User: The target is a bacterial putative pterin-4-alpha-carbinolamine dehydratase.

Target sequence: MKPSTKLSPSEITERLKTLPGWRLEDGAIVREYQTDGWPTTLMLVNAIGFLAEAADHHPDLAVSWGKVGVKLWTHSAGGLTASDVELAQLIEQTALWRPQPGKSALRGTTKKFVG

Starting nanobody, numbered sequentially along the chain: QVKLEESGGGLVQAGGSLRLSCAASERSLVIAEMAWFRQAPGAEREFVAVIQMFNGNTYYADSVKGRFTISRDNAKVTVYLQMNNLKREDTAVYFCAVNFVNTLGDEEKDYVYWGQGTQVTVSS

Co-folded model of the target and the binder:
Amino acid sequence: MKPSTKLSPSEITERLKTLPGWRLEDGAIVREYQTDGWPTTLMLVNAIGFLAEAADHHPDLAVSWGKVGVKLWTHSAGGLTASDVELAQLIEQTALWRPQPGKSALRGTTKKFVG
Amino acid sequence: QVKLEESGGGLVQAGGSLRLSCAASERSLVIAEMAWFRQAPGAEREFVAVIQMFNGNTYYADSVKGRFTISRDNAKVTVYLQMNNLKREDTAVYFCAVNFVNTLGDEEKDYVYWGQGTQVTVSS
Repeated sequence: MKPSTKLSPSEITERLKTLPGWRLEDGAIVREYQTDGWPTTLMLVNAIGFLAEAADHHPDLAVSWGKVGVKLWTHSAGGLTASDVELAQLIEQTALWRPQPGKSALRGTTKKFVG
Repeated sequence: QVKLEESGGGLVQAGGSLRLSCAASERSLVIAEMAWFRQAPGAEREFVAVIQMFNGNTYYADSVKGRFTISRDNAKVTVYLQMNNLKREDTAVYFCAVNFVNTLGDEEKDYVYWGQGTQVTVSS
């Protein structure tokens, strides 16, 4: 499938299995991340911005104290494409990655951080 | 849908070695972790090993630590299981599985897509 091809409803349903916490809303996929305050919110915005710029595919963001909303869809396709799903997966896997206790040399943050 | 193709199973003498492979067919999805599970006759499917694709971090069931090594090739989206010093209790169908979160998950429910399995039989 070409990355710019609009996904069918059944394709969207299947791919959402790979994105726990994301939902379909008005032809887009959306995710709301909670954070422990403004500095973490800005760090998350910058992390998402880095991934989006590297991918040359950009979400709409809604930023407020302790919260980042992410909305992905493809304007040129008039709907969701594989590009939206792939970027959403990278965002999710980056935002929520943590070293696992007893399974990593890294200790991980003790802050509430991102959820 | 991700299709997973396991290979490398077979019959081996106790103390011997086998190497399993599992290749994922879908390239437009970002697989976070690939894992091996196994199921002996009459038993529930049990966790064997998992690897995080982006950093290579691994986690093993206690019963296989020191004998089994999981590895990956990100370019081929493939996971391997090197099984050394095989014992009769390692006889099982071995299943490859994938998930899309970075948890080093060790439970069946953590995994979204599963292969059909490859038989490993360890004879005395």

Expert: All structures and effects of sequence changes described here are computed predictions, not measurements.

User: I only have budget for mutants that improve binding. Does F100R with L104K qualify?

Expert: In CDR3, F100 rests against target T18 and L104 against target K103, with backbone hydrogen bonds to target Q93 and K103 respectively. The mutant doesn't qualify: predicted binding falls sharply, leaving no reliable pose. Two new positive charges may be unwelcome near the target's R15, K17 and K103.

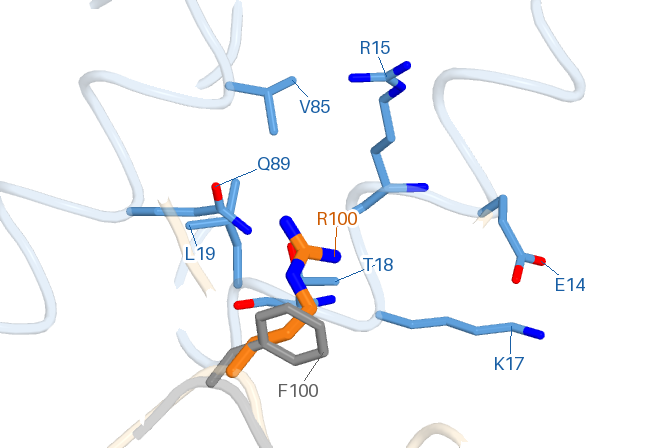
F100R is overlaid on the starting pose near target R15, K17 and T18, with the old side chain gray, the new one orange and target residues blue. The close-ups each come from a single predicted structure, whose polar contacts are dashed; the text goes by what most predictions agree on, which may be fewer bonds.

User: Is the Q52T, Y59D, L104T mutant a stronger or weaker binder than the starting design?

Expert: In CDR2, Q52 grazes target W97, while Y59 joins L104 against target K103. The prediction is a much weaker binder with no settled position. Aspartate could in principle pair with lysine, so larger side chains covering the lysine's hydrocarbon stem may matter more.

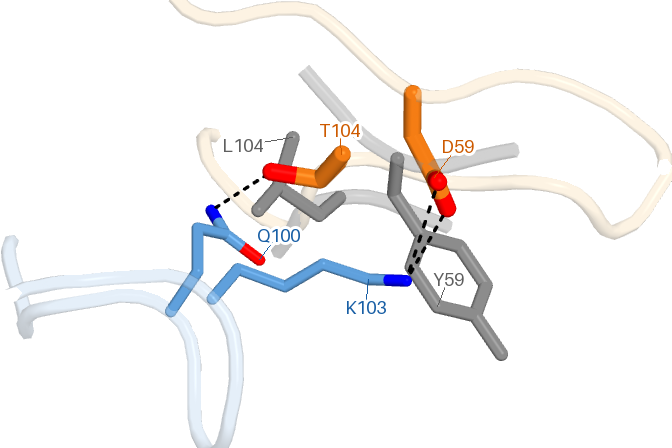
L104T and Y59D are shown with target Q100 and K103.

User: Is binding diminished with N55D and V101T?

Expert: N55 in CDR2 has no lasting target contact, and V101 in CDR3 only brushes target P20. Yes, predicted binding is diminished, and the pose becomes uncertain. Such sparse contacts don't explain the loss.

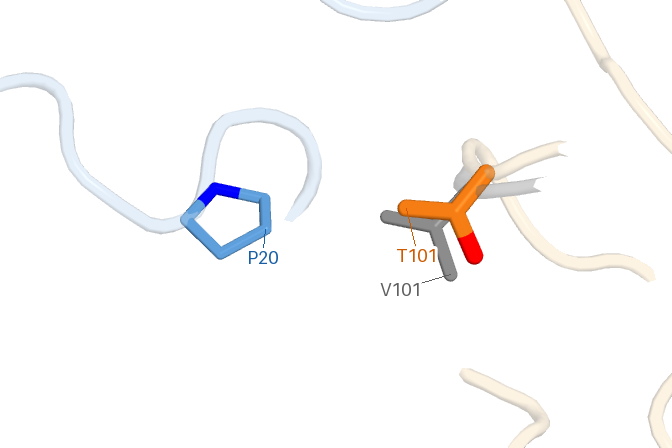
V101T is shown beside target P20.

User: Can I order A32G with M53L without worrying about losing binding?

Expert: A32 in CDR1 sits against target Q93, while M53 in CDR2 makes no consistent contact. No, binding is expected to drop steeply, and no clear pose emerges. Glycine removes a contacting methyl group and may loosen CDR1, though M53L could also disturb the loops.

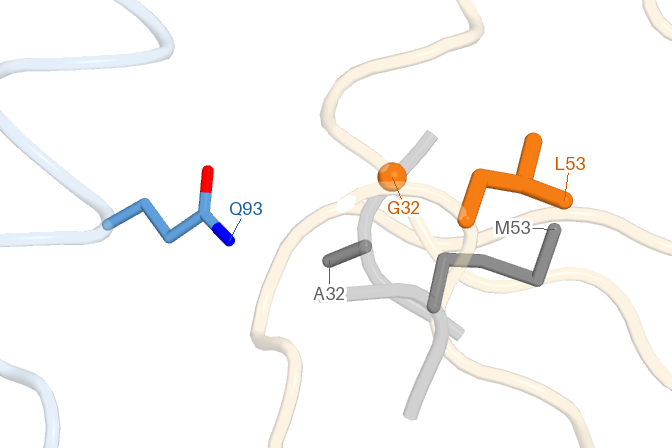
A32G and M53L are shown with target Q93.

User: Does S28E with F100T and L104Y earn a place in my budget?

Expert: S28 in CDR1 hydrogen-bonds to target R15, and F100 and L104 lie against target T18 and K103. It doesn't; modelled binding goes far down, without a dependable pose. Threonine probably cannot fill the phenyl ring's space, but any of the three changes could be responsible.

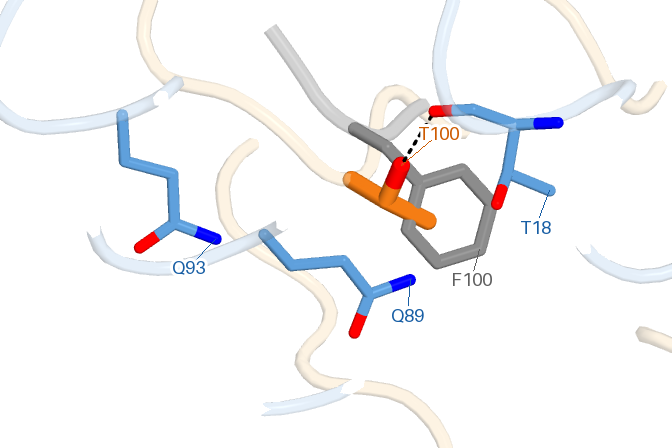
F100T is shown with target T18, Q89 and Q93.

User: Which better describes L29Y with T103H, stronger or weaker?

Expert: L29 in CDR1 touches target Q89, and T103 in CDR3 just reaches target Q100. The mutant is predicted to be stronger and becomes the current lead. Y29 now lies against target R15 and T18, while H103 makes fuller contact with target Q100. Both rings plausibly suit this polar surface by offering broad faces with polar edges, though their contributions can't be separated.

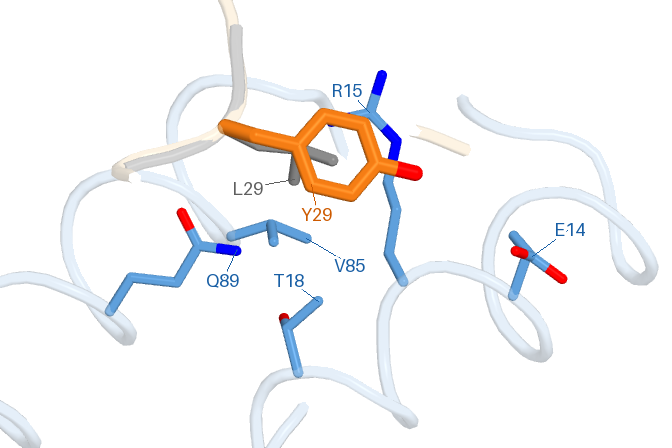
L29Y is shown with target R15, T18 and Q89.

User: Does adding N102F, L104Y and D106Y to the current lead diminish binding?

Expert: In this CDR3 stretch, N102 leans on target W97, L104 holds target K103, and D106 forms a salt bridge with that lysine. Yes, computed binding is greatly diminished, and the nanobody has no convincing placement. Three aromatic side chains may crowd the loop, and the charge pair is sacrificed.

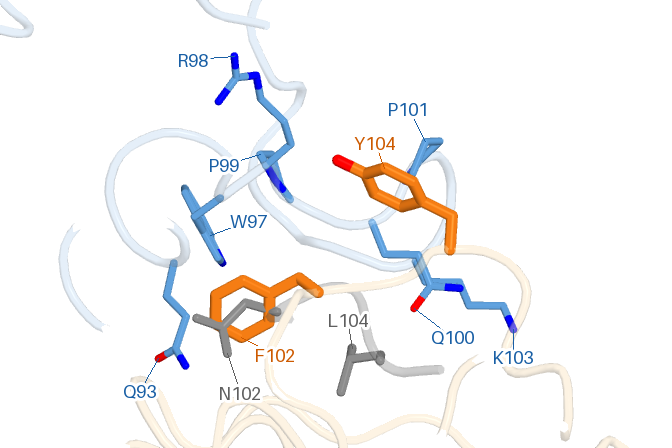
N102F and L104Y are shown with target Q93, W97, Q100 and K103.

User: Is S28D with Y29R safe to order?

Expert: S28 hydrogen-bonds to target R15, and Y29 covers target R15 and T18. No, predicted binding drops far below the current lead's, with no trustworthy pose. R29 would put a positive charge beside target R15, which D28 may be unable to offset.

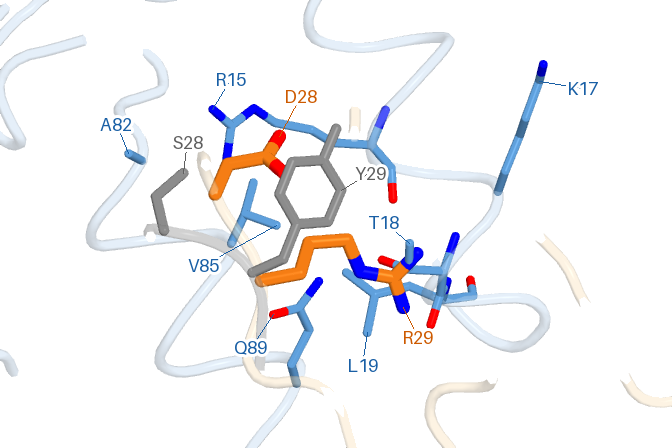
Y29R and S28D are overlaid on the earlier design's pose near target R15, K17 and T18.

User: Does S28R with V30H qualify as an improvement?

Expert: S28 bonds to target R15. V30, also in CDR1, nestles among target E86, Q89 and L90, and its backbone hydrogen-bonds to target Q89 and Q93. It doesn't qualify; expected binding plunges and the pose is unresolved. Histidine may be too bulky to preserve those backbone bonds, and arginine may repel target R15.

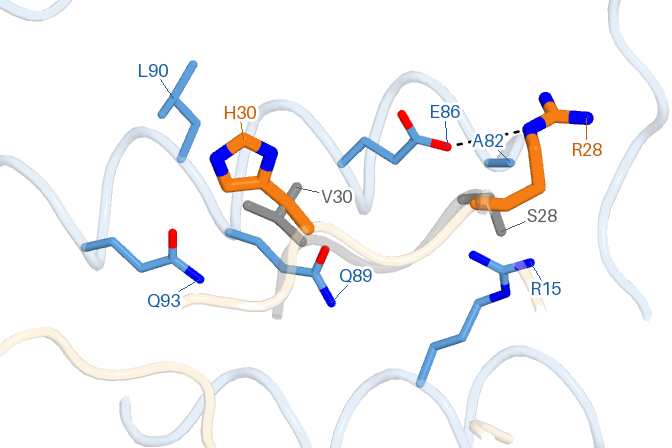
V30H and S28R are shown with target R15, E86, Q89, L90 and Q93.

User: Is Y59R with D106G stronger or weaker than the current lead?

Expert: Both old residues engage target K103, Y59 through packing and D106 through its salt bridge. The mutant is modelled as far weaker, with no definite binding arrangement. Removing the lysine's acidic partner while adding a positive neighbour probably makes this patch repulsive.

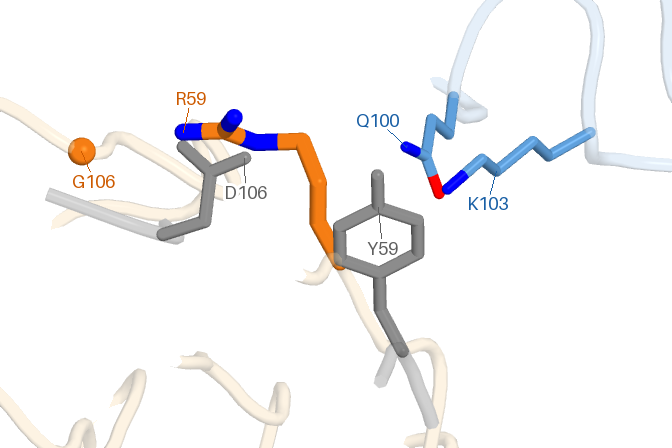
Y59R and D106G are shown with target Q100 and K103.

User: Is binding diminished by S28D with L104Q?

Expert: S28 offers its hydroxyl to target R15, and L104 lies along target K103. Yes, predicted binding is heavily diminished, and no pose is secure. Glutamine may replace leucine's nonpolar contact poorly. An acid at binder position 28 again shows no evident benefit despite the nearby arginine, although it never appears alone.

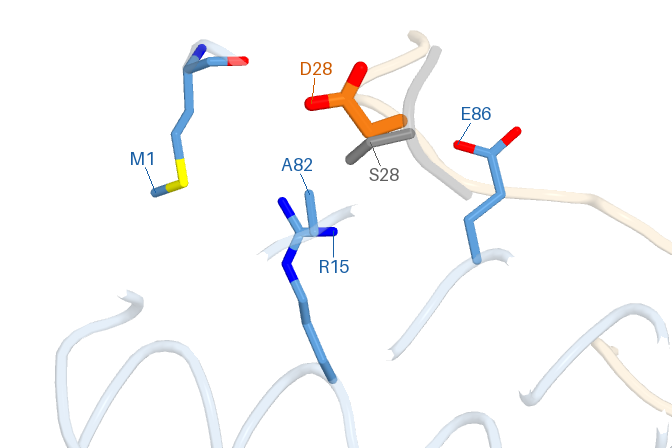
S28D is shown with target R15, A82 and E86.

User: Can I order N102M with L104V and expect to keep binding?

Expert: N102 contacts target W97, and L104 meets target K103 with both side chain and backbone. No, binding is expected to fall a long way, with the placement left in doubt. Hydrophobicity alone seems insufficient: valine is shorter and branches nearer the backbone, while methionine lacks asparagine's hydrogen-bonding amide.

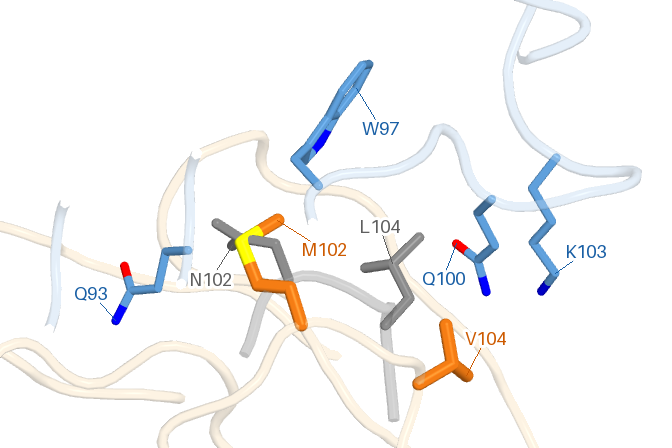
N102M and L104V are shown with target Q93, W97, Q100 and K103.

User: Is S28T with V101R worth my budget?

Expert: S28 hydrogen-bonds to target R15, while V101 has no persistent target contact in the current lead. It is; predicted binding goes up, and both changes carry forward. T28 keeps the hydrogen bond, consistent with a small hydroxyl side chain suiting this spot, and R101 finds no steady partner. The contacts leave the gain unexplained.

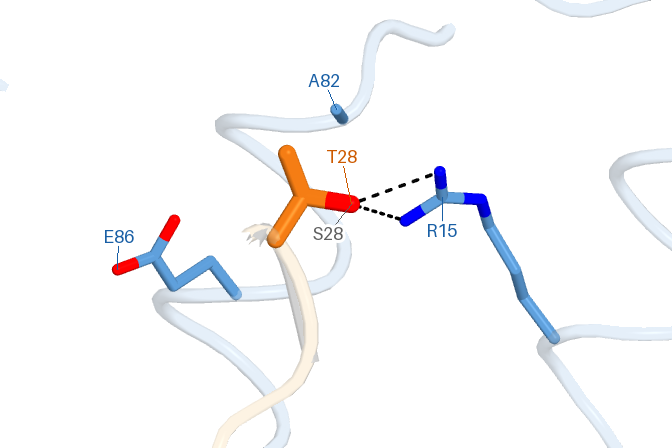
S28T is shown with target R15, A82 and E86.

User: Do E33Q, N99G and V112L together make a stronger binder or a weaker one?

Expert: E33 in CDR1 and N99 in CDR3 lack regular target contacts, and V112 in CDR3 skims target K17. The prediction is a stronger one, which becomes the current lead. L112 settles against target K17 and T18. Elsewhere, N102 gains packing and a hydrogen bond to the backbone of target Q93, and L104 gains a backbone hydrogen bond to target Q100. Leucine's longer reach may help, while Q33 and G99, still without steady contacts, might let CDR3 seat differently.

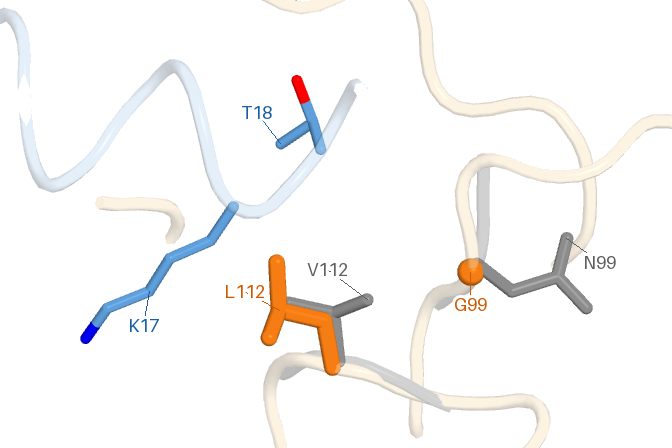
V112L and N99G are shown with target K17 and T18.

User: Is binding diminished in the T28I, Y29F mutant?

Expert: T28 hydrogen-bonds to target R15 and touches target A82, while Y29 rests on target R15 and T18. Yes, modelled binding is severely diminished, with no credible pose. Each change removes a hydroxyl, suggesting that at least one matters beside target R15.

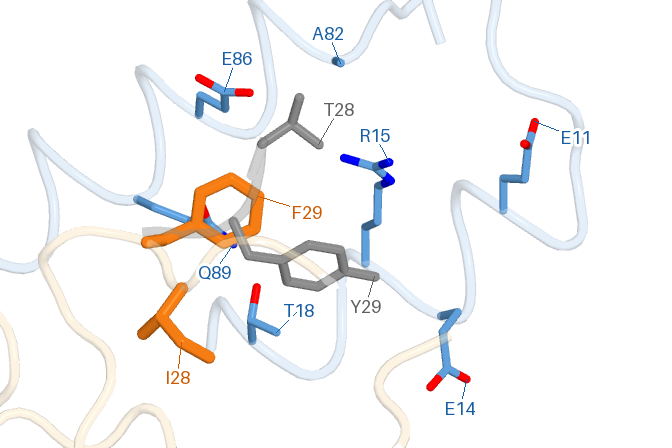
Y29F and T28I are shown with target E14, R15, T18 and A82.

User: Can I order D106S with Y113R without risking binding?

Expert: D106 pairs with target K103, and Y113, at the end of CDR3, both touches and hydrogen-bonds to target E14. No, predicted binding drops greatly. S106 loses the salt bridge, and although R113 forms one with target E14, it also sits close to target K17. That repulsion and the lost contacts probably outweigh the new pairing.

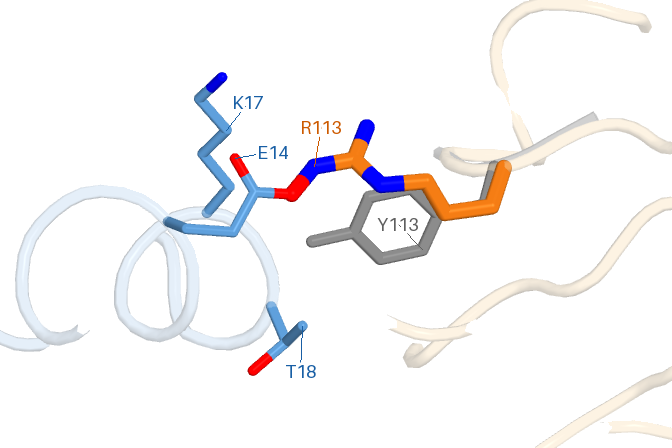
Y113R is shown with target E14, K17 and T18.

User: Which design comes out best overall?

Expert: The current lead, carrying S28T, L29Y, E33Q, N99G, V101R, T103H and V112L, is predicted to bind far better than the starting nanobody.

Final sequence: QVKLEESGGGLVQAGGSLRLSCAASERTYVIAQMAWFRQAPGAEREFVAVIQMFNGNTYYADSVKGRFTISRDNAKVTVYLQMNNLKREDTAVYFCAVGFRNHLGDEEKDYLYWGQGTQVTVSS

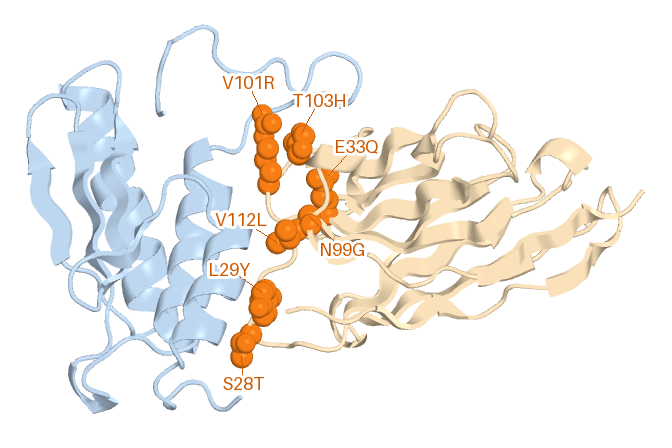
The final complex shows the target in pale blue and the binder in pale orange, with side chains that differ from the start as orange spheres.

User: What does this target want from a binder?

Expert: In CDR1, the predictions favor a small hydroxyl side chain at 28 for target R15, tyrosine at 29 against target R15 and T18, and compact V30 and A32 along the target helix bearing Q89 and Q93.

In CDR3, they favor hydrophobic F100 and L112 around target T18, the N102 amide by target Q93 and W97, the H103 ring on target Q100, and Y113 on target E14. Target K103 is best served by packing from Y59 and L104 plus the negative charge of D106.

They disfavor positive charges facing target R15, K17 or K103, stripping the hydroxyls from binder positions 28 and 29, and replacing F100 or L104. Because every mutant combines changes, each preference for a single position remains an inference.